Engineer: The target is a DUF2795 domain-containing protein from Methanobacteriaceae: MAVTAADVERAIRGIDFPADRNDLIQQAQNNKADSNVIDILKNLPGNQFNSPIDVSKAFGKERRMHRG

The starting binder is a nanobody: QVQLVESGGGLVQAGGSLRLSCTASGYLTDNVDYAWYRQAPGKERELVAAIDSDGTPEYADSVKGRFTISRDNTKNTVSLQMDSLKPEDTAVYYCNAENFYRGSFLPDEFWGQGTQVTVSS

The predicted pose of the binder on its target:
Amino acid sequence: MAVTAADVERAIRGIDFPADRNDLIQQAQNNKADSNVIDILKNLPGNQFNSPIDVSKAFGKERRMHRG
Amino acid sequence: QVQLVESGGGLVQAGGSLRLSCTASGYLTDNVDYAWYRQAPGKERELVAAIDSDGTPEYADSVKGRFTISRDNTKNTVSLQMDSLKPEDTAVYYCNAENFYRGSFLPDEFWGQGTQVTVSS
């Protein structure tokens, strides 16, 4: 099944901002996120996230790049 | 309630140009991202171009160098300048907006009605 925005939100729940991509990945690992979600986080565009909005936008950009 | 209204579609000969425009009515935050998608008969809807709230554009490979996306935040308008048009660009073009709010991970998403672009050979 495709990774949803809700999956990403759950994976990074409890993270402190600002965060970089490695911080997102670490938080998702600590939250025991599925490997598919971790792979999405590794592929997010950008490396500086100042709020949940920045992560949500990065996820949208990643989805657009892989689906057309 | 936000509504998106496209304009500028029509019939044009190959090699020609068109400029699509999309104006948002209603309330938008400072964190709105716009995109243009297109759908040809029998094909899936595909991204053409997107532009984020910072003005950073992205383009599908098939249109890079020919299309230019831009936005005017004072008019809540996104535009797509389409140059060097090819018959393969024939499709219904849809305006898309994602409006992000503080404290919410998910944006509100809005779509226009679509505008037909037809490129004759």

Where do they meet?

Analyst: On the target's helices. Numbering each chain sequentially, without an antibody scheme, binder Phe100 and Phe105 in CDR3 cover a largely nonpolar patch, while binder Asp33, Glu58 and Glu98 pair with target Lys57 or Arg64. All structures and binding changes here are computed, not measured.

Engineer: What happens with phenylalanine in place of the binder's Glu58 and arginine in place of Ser104? Glu58 pairs with target Arg64, and Ser104 grazes target Ile53.

Analyst: Predicted binding holds level, so the start remains the parent, the design that mutations build on. Phe58 rests on target Met65, perhaps offsetting the lost salt bridge, and Arg104 finds no lasting partner.

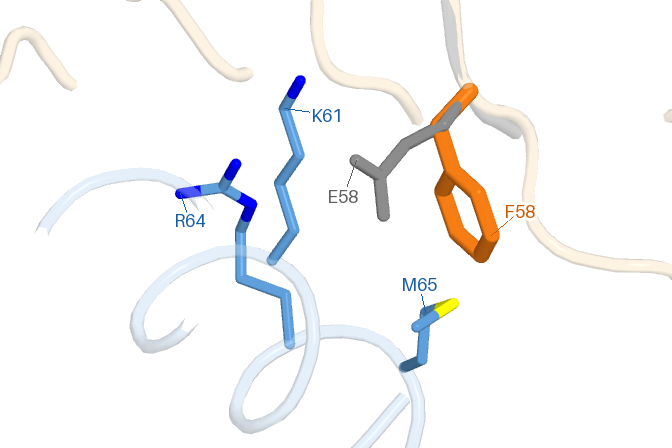
Phenylalanine (orange) in place of Glu58 (gray), with target Lys61, Arg64 and Met65 (blue). Each close-up shows one of several predicted models, with close polar atoms joined by dashes; the text counts only contacts that most of the models share.

Engineer: And aspartate in place of Asn96, which has no stable target contact?

Analyst: A tie in silico, so the parent stays. Asp96 makes no stable contact either.

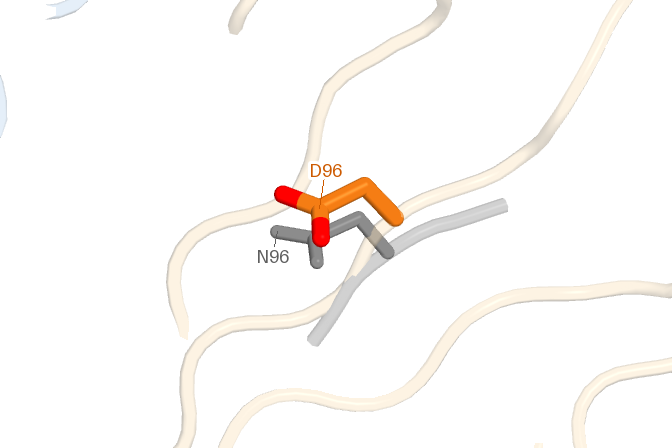
Aspartate in place of Asn96, with no target residue close enough to show.

Engineer: Leucine in place of Arg102, which brushes target Ile53?

Analyst: The calculation is indifferent, and Arg102 stays. Leucine only brushes Ile53 too, probably too lightly to matter.

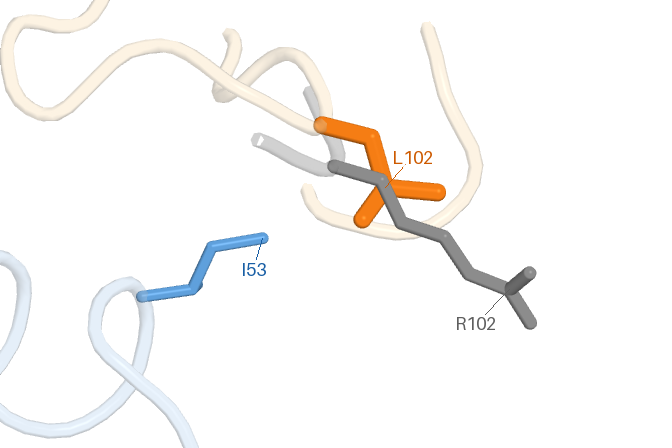
Leucine in place of Arg102, beside target Ile53.

Engineer: Asp33 forms a salt bridge with target Lys57, and Ser53 hydrogen-bonds to it. What about threonine in place of Asp33 and arginine in place of Ser53?

Analyst: That design underperforms in silico and has no reliable pose. Removing an acid and adding a positive charge near a lysine may be unfavorable, though the two effects aren't separated.

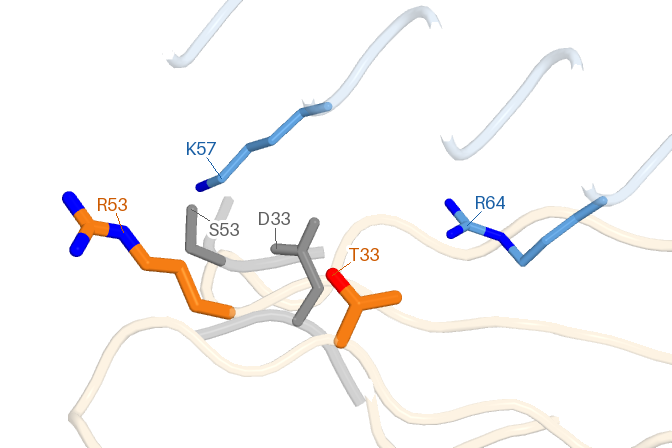
Threonine in place of Asp33 and arginine in place of Ser53, with target Lys57 and Arg64.

Engineer: Aspartate in place of Asn31, which skims target Ile53 and Lys57 from CDR1?

Analyst: A predicted gain, making this the parent. Asp31 settles against Ile53 and forms a backbone hydrogen bond with Lys57, while binder Asp33 adds a salt bridge to target Arg64. Negative charge plausibly suits this basic surface.

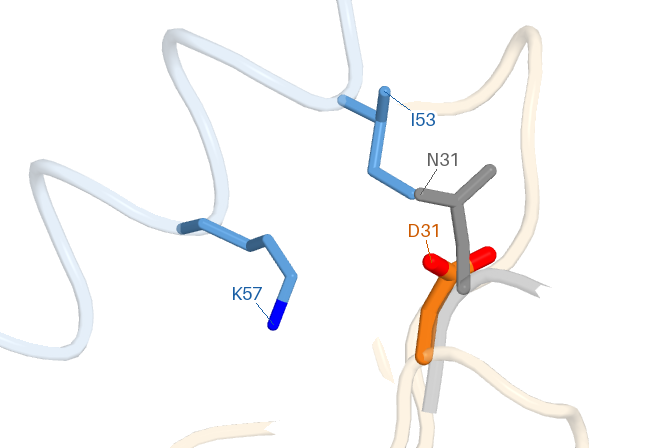
Aspartate in place of Asn31, with target Ile53 and Lys57.

Engineer: Tryptophan in place of Asp33, now paired with target Lys57 and Arg64?

Analyst: It matches the parent in silico and isn't kept. The ring lies along target Lys57, Gly60, Lys61 and Arg64, and binder Asp31 and Asp52 pick up salt bridges, which may compensate for those lost.

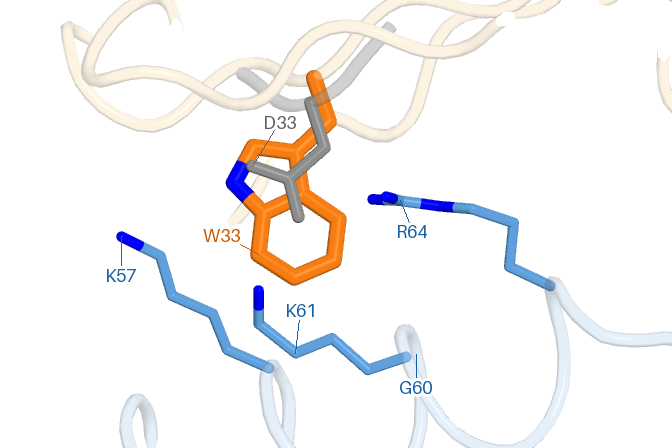
Tryptophan in place of Asp33, with target Lys57, Gly60, Lys61 and Arg64.

Engineer: How about lysine in place of Glu58 and aspartate in place of Leu106? Glu58 pairs with target Arg64, and Leu106 sits against target Ala5 and Ala6.

Analyst: A large predicted loss, with no dependable placement on the target. Repulsion from Arg64 or a charge against the alanines could each be responsible.

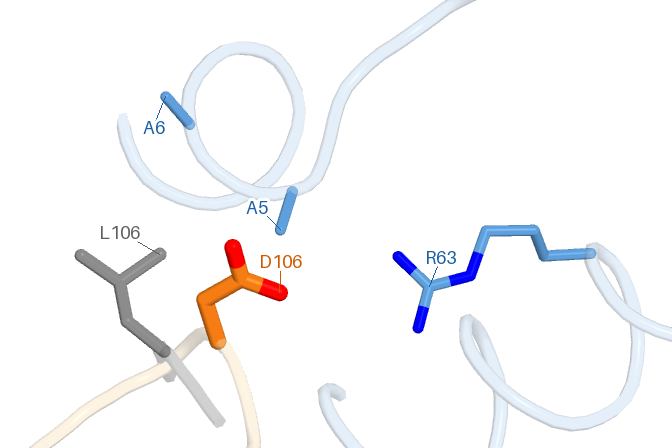
Aspartate in place of Leu106, with target Ala5, Ala6 and Arg63.

Engineer: Tryptophan in place of Asp52, together with aspartate in place of Asn96? Asp52 pairs with target Lys61, and Asn96 now grazes target Arg67.

Analyst: This design outperforms the parent in silico, and both mutations carry forward. Trp52 spreads over target Lys61, Arg64 and Met65, while binder Asp96 and Glu109 gain salt bridges to Arg64. Since Asp96 alone was neutral in an earlier parent, the ring may help position Arg64 for it.

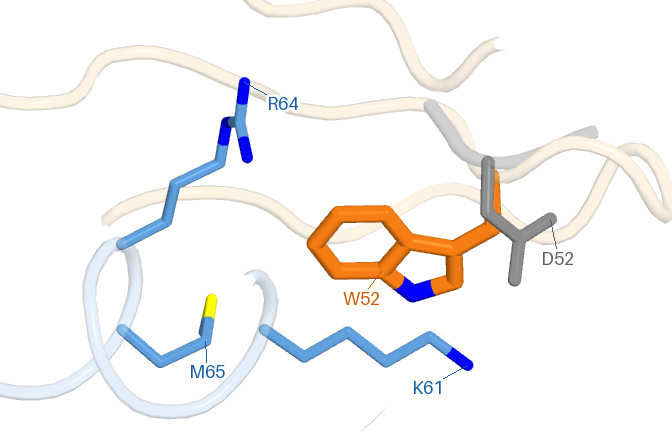
Tryptophan in place of Asp52, with target Lys61, Arg64 and Met65.

Engineer: Isoleucine in place of Leu106, which here touches target Ala5?

Analyst: Predicted binding is essentially unchanged, so leucine stays. Isoleucine touches target Ala6 instead, apparently an even trade of nonpolar contact.

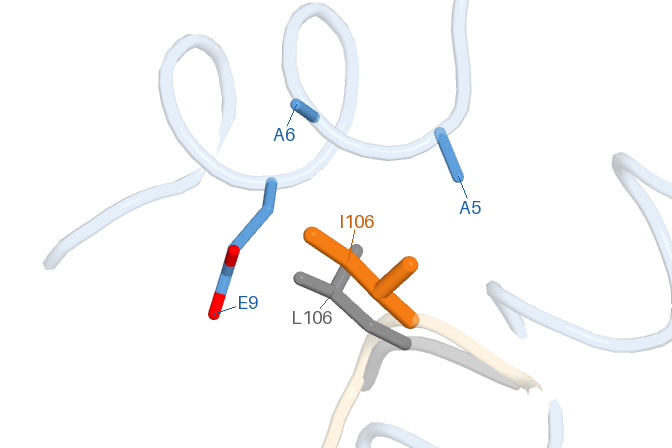
Isoleucine in place of Leu106, with target Ala5, Ala6 and Glu9.

Engineer: Phe105 nestles among target Ala5, Val8, Glu9, Ile12, Pro52, Val55 and Ser56, with a backbone hydrogen bond to Ser56. What about histidine in place of Phe105?

Analyst: The calculation strongly disfavors it. Histidine keeps the hydrogen bond but packs against only Glu9 and Pro52. A smaller, more polar ring probably fills this hydrophobic pocket poorly.

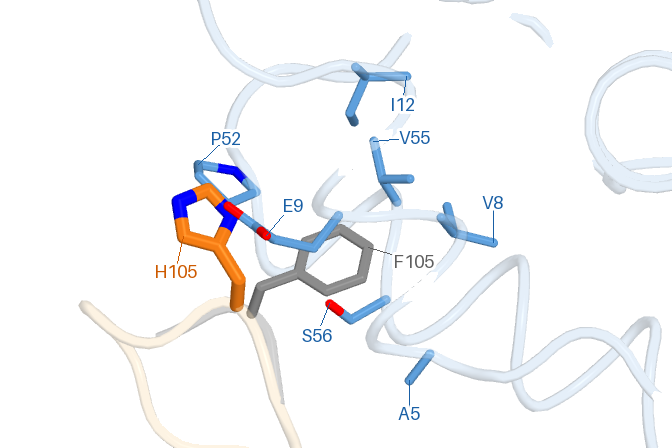
Histidine in place of Phe105, with target residues including Val8, Glu9, Ile12 and Pro52.

Engineer: Glutamate in place of Trp52, which covers target Lys61, Arg64 and Met65?

Analyst: It is predicted to bind worse. Binder Glu52 and Glu58 form salt bridges to Arg64, but Asp96 loses its own. The new pairings seemingly cannot replace the ring's broad packing.

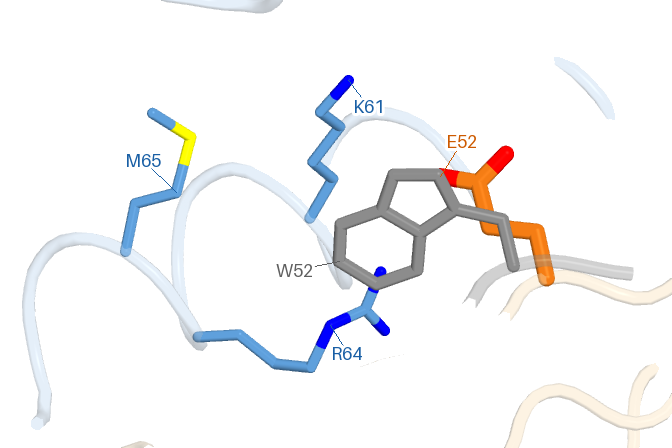
Glutamate in place of Trp52, with target Lys61, Arg64 and Met65.

Engineer: Isoleucine in place of Ala35, which just reaches target Arg64?

Analyst: That underperforms badly in silico. Ile35 presses on Arg64, and the salt bridges from binder Asp96 to Arg64 and binder Glu98 to target Arg63 disappear. The bulk likely crowds this charged network.

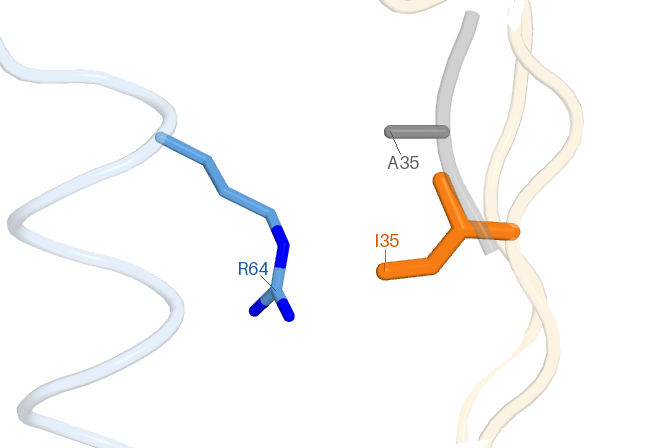
Isoleucine in place of Ala35, beside target Arg64.

Engineer: Serine in place of Glu109, which pairs with target Arg63 and Arg64?

Analyst: The result is a predicted loss. Serine holds no lasting contact, presumably lacking both the reach and the charge.

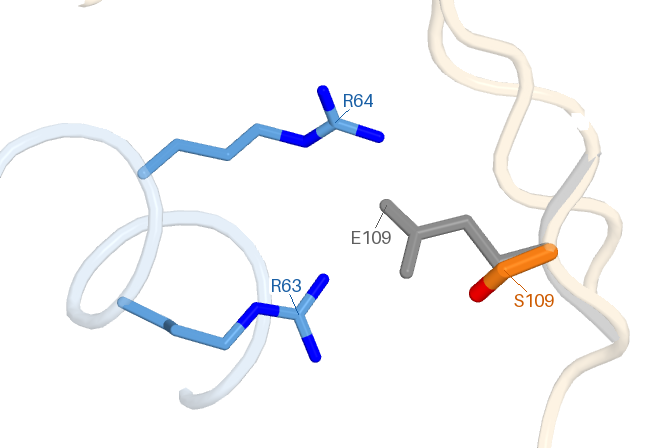
Serine in place of Glu109, with target Arg63 and Arg64.

Engineer: Isoleucine in place of Ala97, plus serine in place of Phe105? Ala97 skims target Arg64, and Phe105 occupies its pocket.

Analyst: The design is predicted to bind far worse, and its pose is uncertain. Emptying the pocket would fit the histidine result, but Ile97 may contribute.

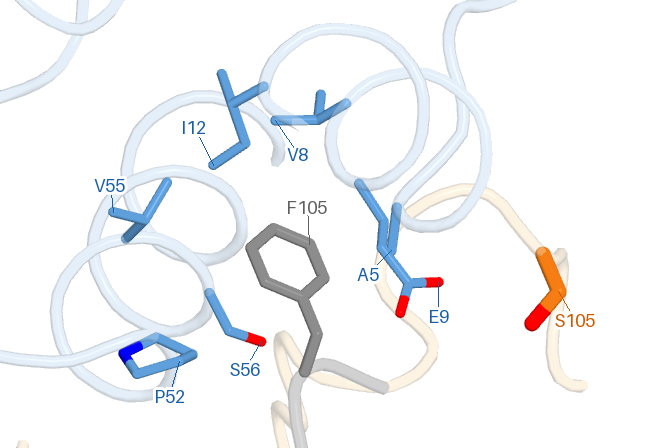
Serine in place of Phe105, overlaid on the parent's pose, with target residues including Val8, Ile12 and Val55.

Engineer: Aspartate in place of Gly103, which has no consistent target contact?

Analyst: It is favored by the calculation and becomes the parent. Asp103 has no consistent contact either, so the contacts don't explain the gain.

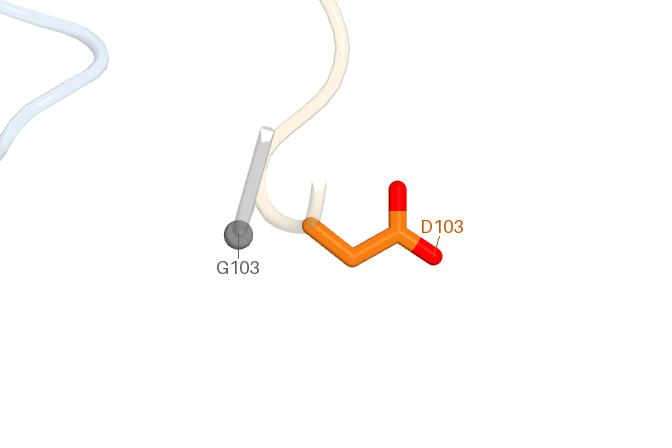
Aspartate in place of Gly103, with no target residue close enough to show.

Engineer: What about arginine in place of Ser53 on its own? The serine hydrogen-bonds to target Lys57.

Analyst: The predicted loss is large, and no trustworthy pose emerges. A long, positive side chain probably crowds or repels the lysine.

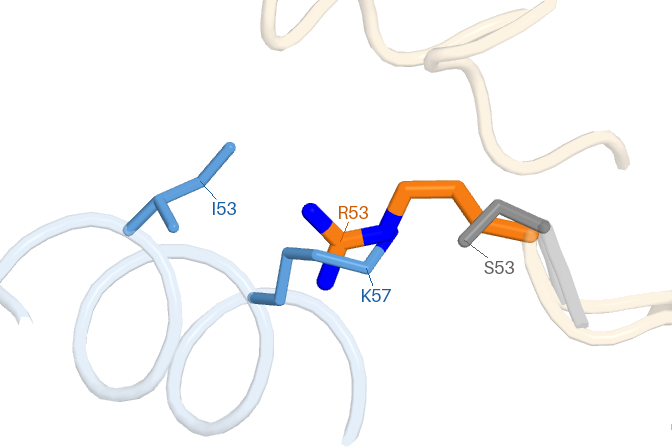
Arginine in place of Ser53, overlaid on the parent's pose, with target Ile53 and Lys57.

Engineer: And aspartate in place of Trp52, restoring the starting residue where the ring meets target Lys61, Arg64 and Met65?

Analyst: It is heavily disfavored by the calculation. Asp52 merely grazes target Lys57, and binder Asp96 loses its salt bridge to Arg64, as with glutamate. This suggests the tryptophan both packs and supports that pairing.

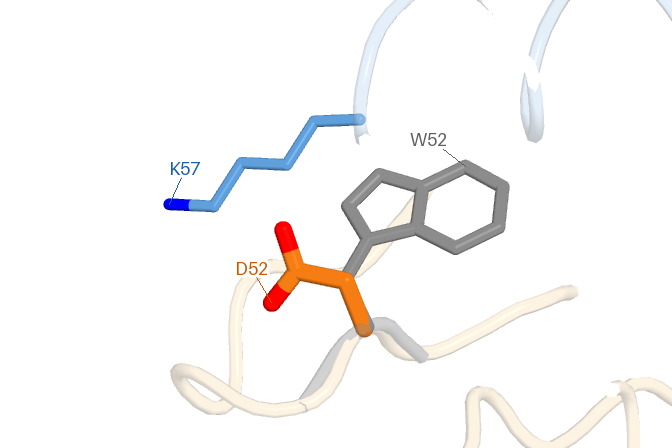
Aspartate in place of Trp52, with the parent overlaid on the new pose, beside target Lys57.

Engineer: Tyrosine in place of Glu58, which now leans on target Met65?

Analyst: This outperforms the parent in silico and is kept. Tyr58 stays on Met65, and an aromatic ring plausibly suits methionine better than an acid does. The neutral phenylalanine design differed in carrying another mutation and giving up a salt bridge there. Shifts elsewhere may also count: binder Asp31 takes over from Asp33 in pairing with target Lys57, and binder Arg102 settles onto target Ile53.

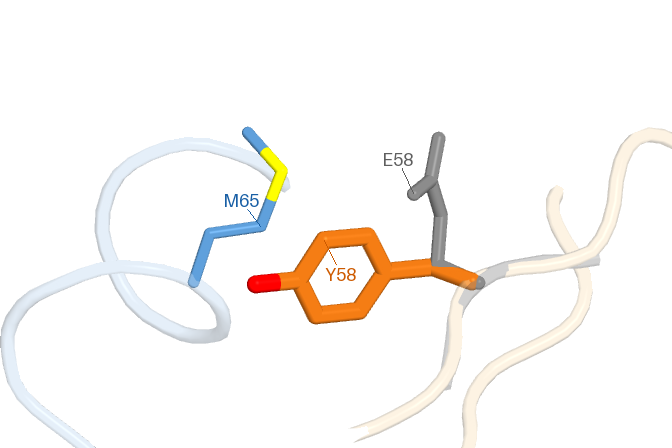
Tyrosine in place of Glu58, beside target Met65.

Engineer: Which design comes out best overall?

Analyst: That one, carrying Asp31, Trp52, Tyr58, Asp96 and Asp103. It has a confidently modelled interface and is predicted to bind far better than the start: QVQLVESGGGLVQAGGSLRLSCTASGYLTDDVDYAWYRQAPGKERELVAAIWSDGTPYYADSVKGRFTISRDNTKNTVSLQMDSLKPEDTAVYYCDAENFYRDSFLPDEFWGQGTQVTVSS

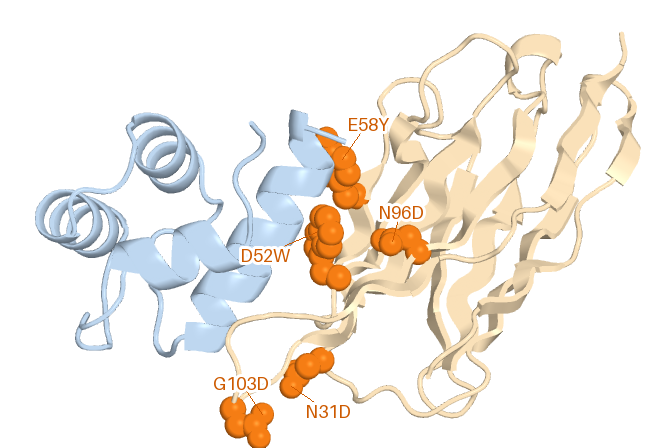
The final complex, with the target pale blue, the binder pale orange and the mutated side chains as orange spheres.

Engineer: So what does this target want from a binder?

Analyst: The predictions favor hydrophobic packing alongside acidic side chains. On the binder, Phe105 fills the pocket around target Val8, Ile12 and Val55. Phe100 covers target Ile53, Ser56 and Lys57, and leucine or isoleucine serves at 106. In CDR2, aromatic Trp52 and Tyr58 meet target Met65.

The target's basic residues call for polar partners: binder Asp31 and the small Ser53 for Lys57, Asp96 for Arg64, and Glu98 and Glu109 for Arg63 and Arg64. Binder Asp103 is favored without an evident contact.

The predictions argue against smaller polar residues at binder position 105, acids at 52, arginine at 53, added bulk at 35 and removal of the acid at 109.